A leucine on one of the target's helices lies amid a mostly nonpolar strip, with acidic residues toward one end and a lysine-bearing loop toward the other. The target is D,D-heptose 1,7-bisphosphate phosphatase from Legionellales, and the binder is a 78-residue minibinder that lays two helices against this site.

Target sequence: MTQLILLDRDGIINQDSLHYIKCVDEFILIPDSVEAIARLSKAGYAIGVATNQSGVSRGLYTEDELAAIHLKMILAVQSAGGKIDAIEYCIHLPSEHCCCRKPNPGMLLALAKRFNCSLENVPFIGDRVSDIEAAYAAGASPVMVLSSMTDLIGLNAYPEVPVYNSLAEYVDQFLSQS

Starting binder: QESRARRLAEAVDLALEYAGRAASGRRNWRTMAELLTEALEEAERLRRETDDPEDRERLERAIRALREFLDRLERERQ

This is the structural model for those sequences.
Amino acid sequence: MTQLILLDRDGIINQDSLHYIKCVDEFILIPDSVEAIARLSKAGYAIGVATNQSGVSRGLYTEDELAAIHLKMILAVQSAGGKIDAIEYCIHLPSEHCCCRKPNPGMLLALAKRFNCSLENVPFIGDRVSDIEAAYAAGASPVMVLSSMTDLIGLNAYPEVPVYNSLAEYVDQFLSQS
Amino acid sequence: QESRARRLAEAVDLALEYAGRAASGRRNWRTMAELLTEALEEAERLRRETDDPEDRERLERAIRALREFLDRLERERQ
């Protein structure tokens, strides 16, 4: 049985930005998160990433630029001893009402299909309320990591969702229970 | 436990999957080539250090895929 953990990208793996992350130079990995992913990989977990990237449809960067960003992410995590196993991204604007953009579950469901497993008891770690909502819609277990982008007021609607200050803090607790 | 060889080979497979999805963008060519060249050098180094036959074969496949992709990027350069 595949052990799977799902991650948001921005605010979890890399530093987030109010102004979109448009190229490799703007994509700054969080060192403690990269190390945490390596610990999960070493423990036998497959890692899937689900990320909203509407900046592409806004014309702020291209899918070519996004591919280069994801190459940097994949290779940096590998160099640290971890592995990203799959990435799903959605380029749609909220106004397009697609099935994939979080809070809709489409990217998480695509990852479930790729790993051929149920999302029951699979954590999805994100920093936005829309990540919680996507997790519930997909049947996954939401986990909140606080960032400068977290809507703290909106989070009050979800008091049952565990909250951590970093991916590394979550992984410390998660692996101690295993 | 995954070996270093298997992890690198699988990271290369995923990296090339995403590199292959991109439309050929002149702006991104050098960045992609630099990242993939670093991966190729690491795969070649690790192959020299690897005794397990299955891991050696994984690394050989990754090396071939990287070389093919880098050759294609060079041919498409404008």

All structures and outcomes here are computed, so experiments could tell a different story. Each round makes replacements in the baseline, the best binder so far.

## Round 1

How would you describe the impact of L8V+A11K+L14K+L36R on binding?

Prediction: Strongly negative, most likely. The variant cannot be placed reliably on the target. In the baseline, binder Leu8 and Ala11 rest on target Gln78, Leu14 on a patch including Ile74 and Ile84, and Leu36 on Leu71. Putting charges into these largely nonpolar contacts is plausibly costly, though no single replacement can be blamed.

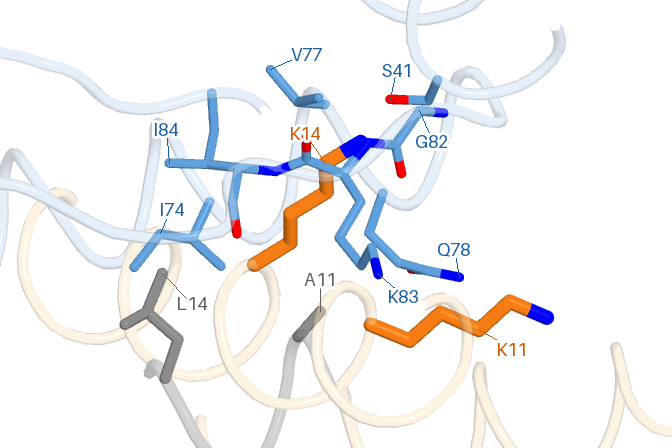
L14K and A11K overlaid on the earlier pose near target Ile74, Gln78 and Ile84, with old side chains gray, new ones orange and target residues blue. Each close-up shows one of several predicted models, with close polar atoms joined by dashes; the text goes by what most predictions agree on, which may be fewer bonds.

## Round 2

Does binding to the target drop with Q1H+L8I+E10N+A23W?

Prediction: Yes, it drops sharply, and no dependable pose emerges. Binder Gln1 has no steady contact to lose, but asparagine cannot reproduce Glu10's salt bridge with target Lys83. Isoleucine reshapes the contact with target Gln78, and tryptophan adds bulk where Ala23's backbone bonds to target Asp64. Any of these might contribute.

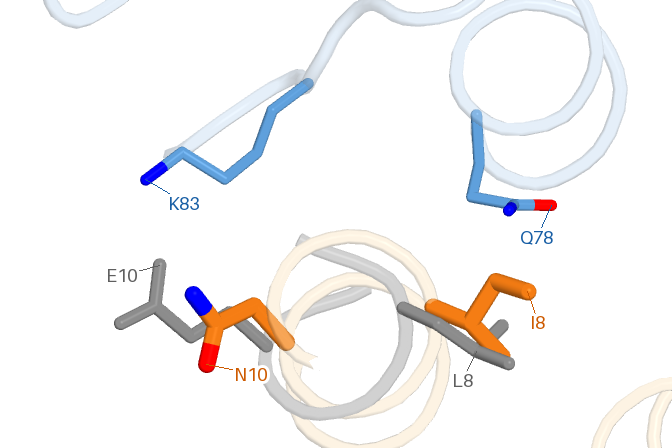
L8I and E10N beside target Gln78 and Lys83.

## Round 3

Is N28K worth synthesizing if my goal is tighter binding?

Prediction: No, it probably binds far worse. Binder Asn28, in the loop between the helices, hydrogen-bonds to the backbone of target Asp64 and nestles against Asp64 and Glu65. Lysine might seem to suit these acids, yet the pose becomes uncertain. A short polar side chain may matter more here than opposite charge.

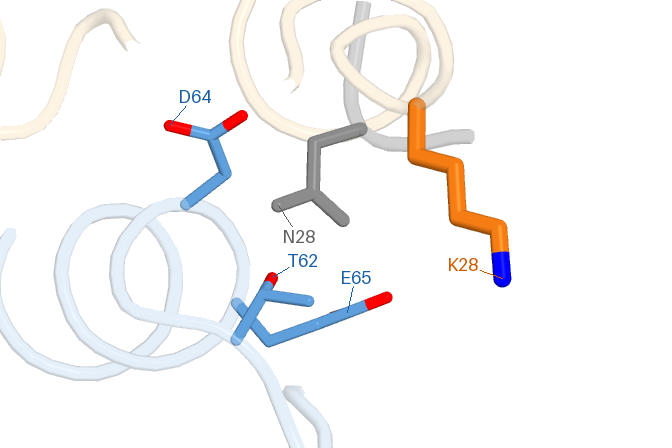
N28K beside target Thr62, Asp64 and Glu65.

## Round 4

Tell me plainly: does A22N+A23S+R27S+L36A help or harm binding?

Prediction: It harms. Binder position 22 loses steady contact with target Asp64, position 23 loses its backbone bond to that residue, and Ser27 gives up arginine's salt bridge with target Glu65. On the second helix, Ala36 scarcely reaches target Leu71. These losses may add up.

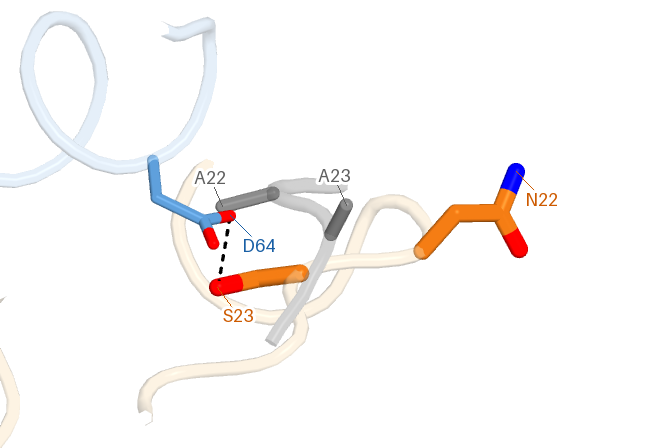
A22N and A23S near target Asp64, with the old binder overlaid on the new pose.

## Round 5

After A15W, does binding go down?

Prediction: Yes, a long way down. Binder Ala15, on the first helix, touches target Leu71, and with tryptophan there the binder finds no convincing placement. The surface is nonpolar, but a broad, rigid ring probably cannot fit against it.

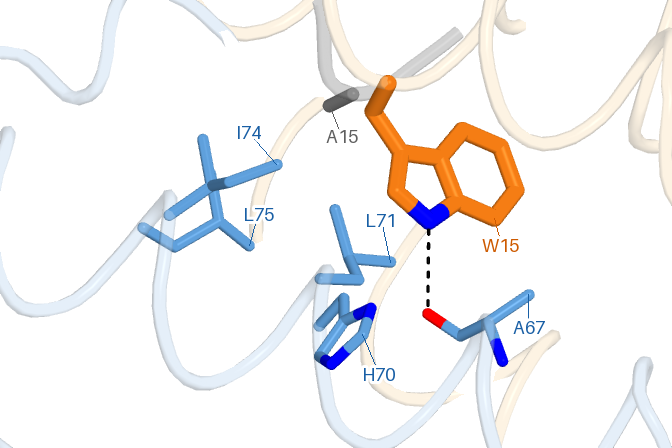
A15W among target Ala67, His70, Leu71, Ile74 and Leu75.

## Round 6

Is binding gained or reduced with M32F?

Prediction: Neither; it is about unchanged. On the binder's second helix, Phe32 keeps methionine's contacts with target Ala68 and Leu71 and adds Ala67, while binder Asn28 stops leaning on target Asp64. Either hydrophobic side chain seems adequate, and the baseline keeps Met32.

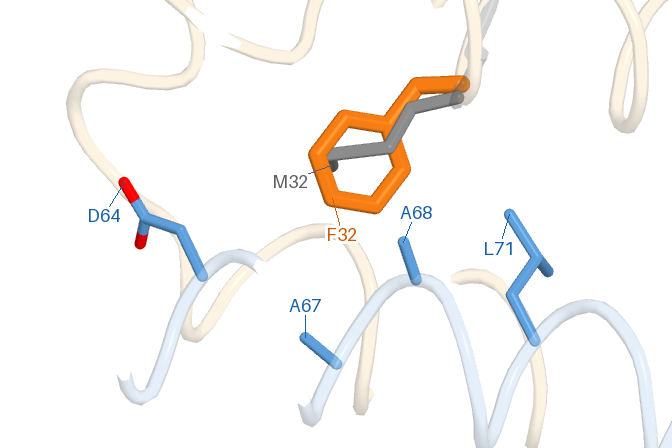
M32F near target Asp64, Ala67, Ala68 and Leu71.

## Round 7

What impact does A15M have on binding?

Prediction: Strongly positive, most likely. Where alanine meets only target Leu71, binder Met15 also reaches Ile74 and Leu75. A slender, flexible chain can presumably fill space that alanine leaves empty and tryptophan overcrowds. Binder Glu38 takes over from Ala39 against target Leu75, and Arg27's salt bridge with target Glu65 lapses. A15M enters the baseline.

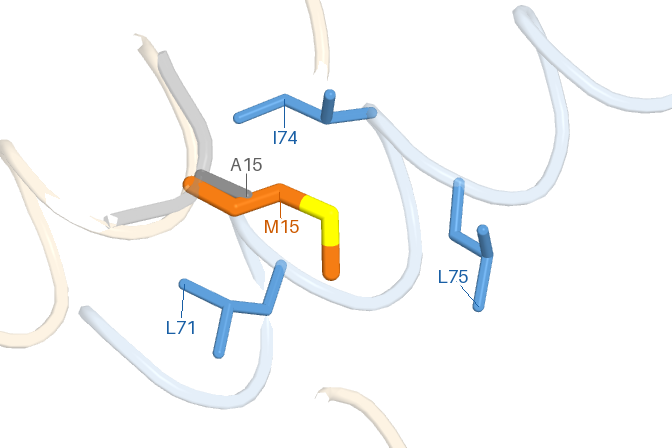
A15M beside target Leu71, Ile74 and Leu75.

## Round 8

Judge the L8F variant: does binding drop?

Prediction: Yes, steeply. Binder Phe8 lies against target Gln78 just as leucine does, but neighboring Arg7 shifts its hydrogen bond from the backbone of target Gln78 to that of Gly81. Binder Arg4 gains a bond to target Ser79's backbone. The ring may unsettle this end of the helix, though the contacts hardly explain so large a loss.

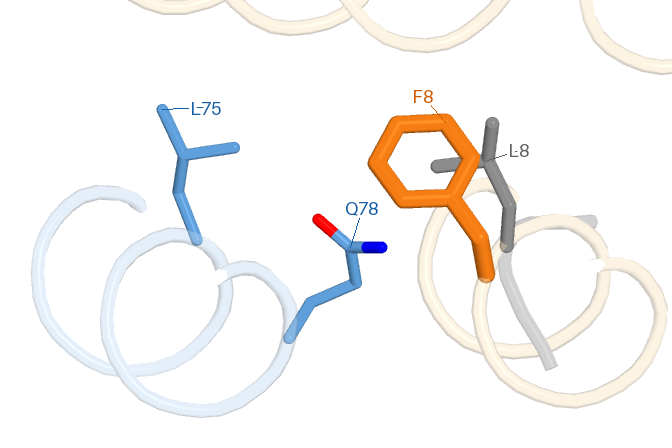
L8F beside target Leu75 and Gln78.

## Round 9

For tighter binding, is E17L worth making?

Prediction: No, it probably binds worse. Binder Glu17, on the first helix, forms a salt bridge with target Arg114, whereas leucine finds no lasting partner. Binder Arg7 also loses its bond to target Gln78's backbone. Facing an arginine, the negative charge appears useful.

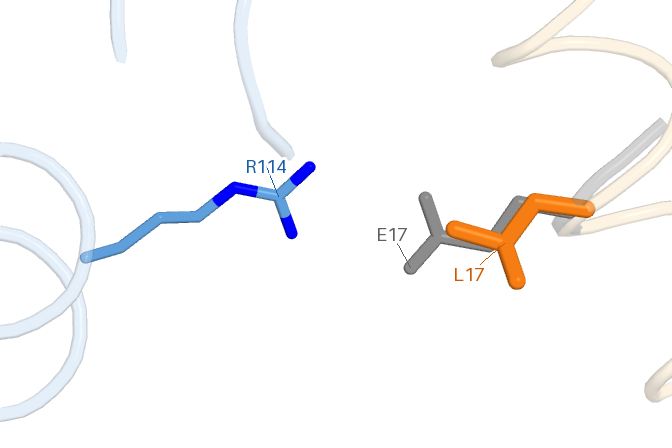
E17L near target Arg114.

## Round 10

Does Y18Q help or harm binding?

Prediction: It helps. Binder Gln18 keeps tyrosine's hydrogen bond to the backbone of target Ile87 and adds one to His70. It gives up target Tyr89, which binder Arg21 now touches and hydrogen-bonds to, no longer sitting close to the like-charged target Arg114. The slimmer amide may both supply a polar partner and make room for Arg21. Y18Q is carried forward.

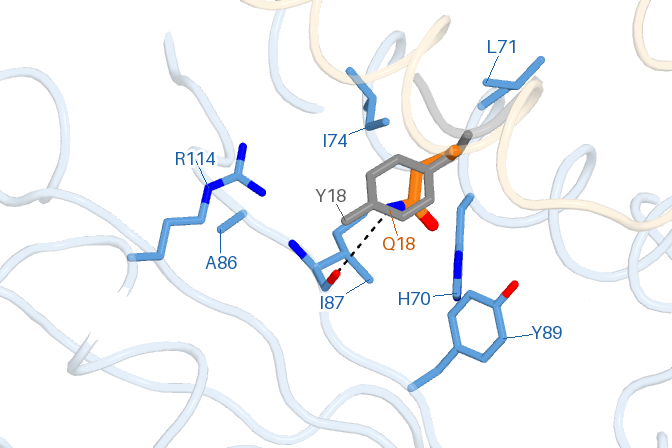
Y18Q among target His70, Ile87, Tyr89 and Arg114.

## Round 11

Does binding go down after E10D+D13A+A23P+E42Q?

Prediction: No, it goes up instead. Binder Asp10 keeps the salt bridge with target Lys83 and also lies against it. Ala13 makes no steady contact, Pro23 only grazes target Glu63, and Gln42 brushes target Leu75 and Ser79. In the binder's loop, Arg27 regains target Glu65, and Asn28 replaces Gly25 in making a backbone bond to target Asp64. The credit cannot be divided, and all four replacements join the baseline.

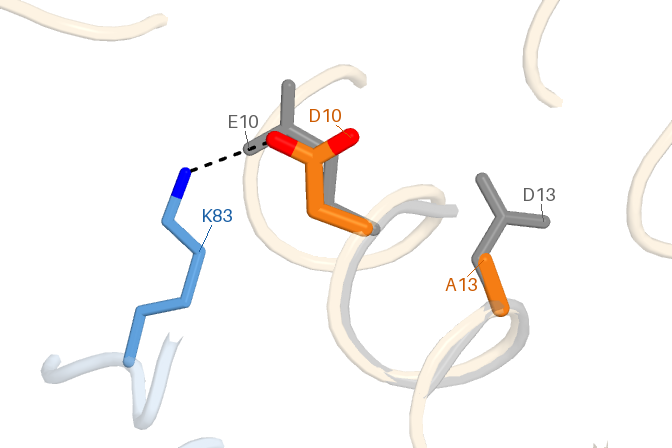
E10D and D13A near target Lys83.

## Round 12

With R7L+Q18M+A19N+E38D, is binding gained or reduced?

Prediction: Greatly reduced. Binder Leu7 cannot make arginine's hydrogen bonds to target Gln78, and Met18 loses the bond to target His70. The shorter Asp38 falls away from target Leu75, while position 19 remains marginal. Binder Gln42 picks up a bond to target Gln78, but the loop loses its polar links to target Asp64 and Glu65. The missing bonds together may explain the decline.

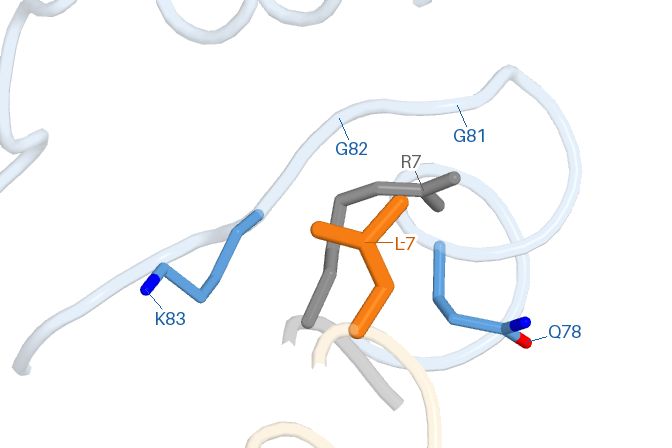
R7L beside target Gln78, Gly81, Gly82 and Lys83.

## Round 13

How would you describe the effect of T31S on binding?

Prediction: Negligible, most likely. Binder Thr31, on the second helix, rests on target Val24. Serine, lacking the methyl group, only skims Val24 and Ala68, which suggests this contact contributes little. The baseline keeps Thr31.

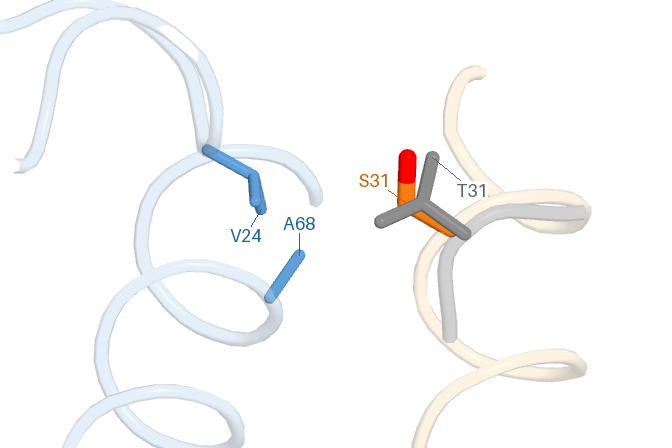
T31S near target Val24 and Ala68.

## Round 14

Does binding drop with E2I+G25M+N28M+L35M?

Prediction: Yes, it drops. Binder Ile2 forfeits a salt bridge with target Lys83. Met25 only grazes target Asp64, and Met28 stays against Asp64 and Glu65 but loses its backbone bond, although binder Ser24 gains one. Met35 adds target Leu75 to leucine's contacts with Ala68, Leu71 and Lys72. The polar losses may outweigh the wider nonpolar contact.

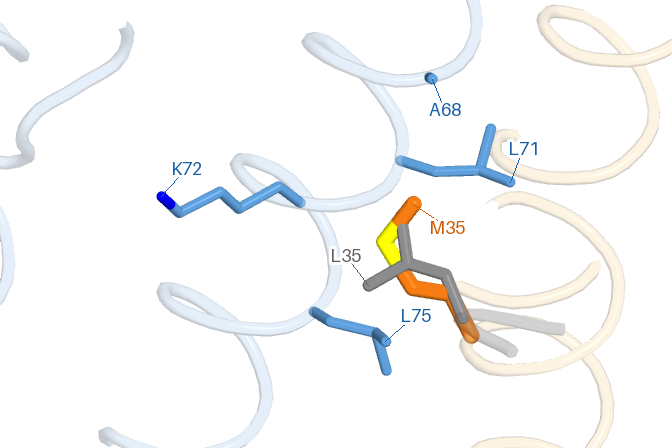
L35M among target Ala68, Leu71, Lys72 and Leu75.

## Round 15

Is L8S worth synthesizing for tighter binding?

Prediction: No, it probably binds worse. Binder Ser8 hardly reaches target Gln78, and Arg7 loses its bond to that side chain. Binder Gln42 gains a bond to target Ser79, while Arg27 lets go of target Glu65. Since phenylalanine also fares poorly, leucine's size and shape may best support the neighboring Arg7.

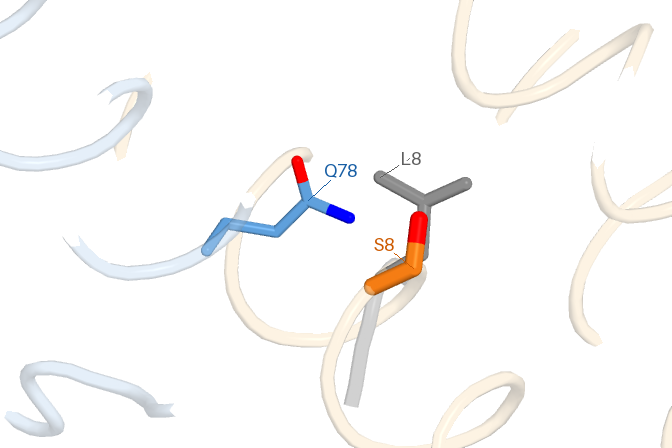
L8S beside target Gln78.

## What the target wants

The best design overall is the baseline from round 11, carrying E10D+D13A+A15M+Y18Q+A23P+E42Q. It has a confidently modelled interface and is predicted to bind far better than the starting binder.

Final binder: QESRARRLADAVALMLEQAGRAPSGRRNWRTMAELLTEALEQAERLRRETDDPEDRERLERAIRALREFLDRLERERQ

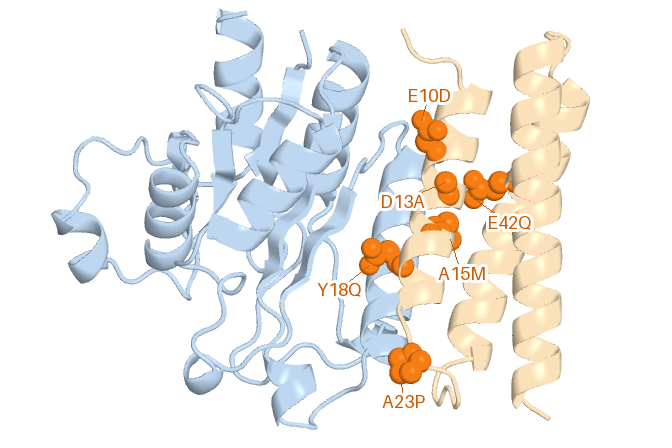
The final complex, with the target pale blue, the binder pale orange and side chains that differ from the start as orange spheres.

The predictions favor a nonpolar center over target Leu71, Ile74 and Leu75. Flexible methionine at binder position 15 gives the clearest gain, flanked by Leu14, Leu35, Leu36 and either methionine or phenylalanine at 32. Leucine is the preferred residue at 8, against target Gln78.

Around that center, they favor matched polar partners: binder Glu17 for target Arg114, and Gln18 for target His70, with Arg21 reaching target Tyr89. Short Asn28 suits target Asp64 and Glu65. Evidence from combined replacements also supports arginine at 7 for target Gln78, arginine at 27 for Glu65, and acids at 2 and 10 for Lys83.

The models disfavor tryptophan at binder position 15, phenylalanine or serine at 8, lysine at 28 and leucine at 17. Less certainly, they argue against positive charges in the nonpolar contacts at 11, 14 and 36.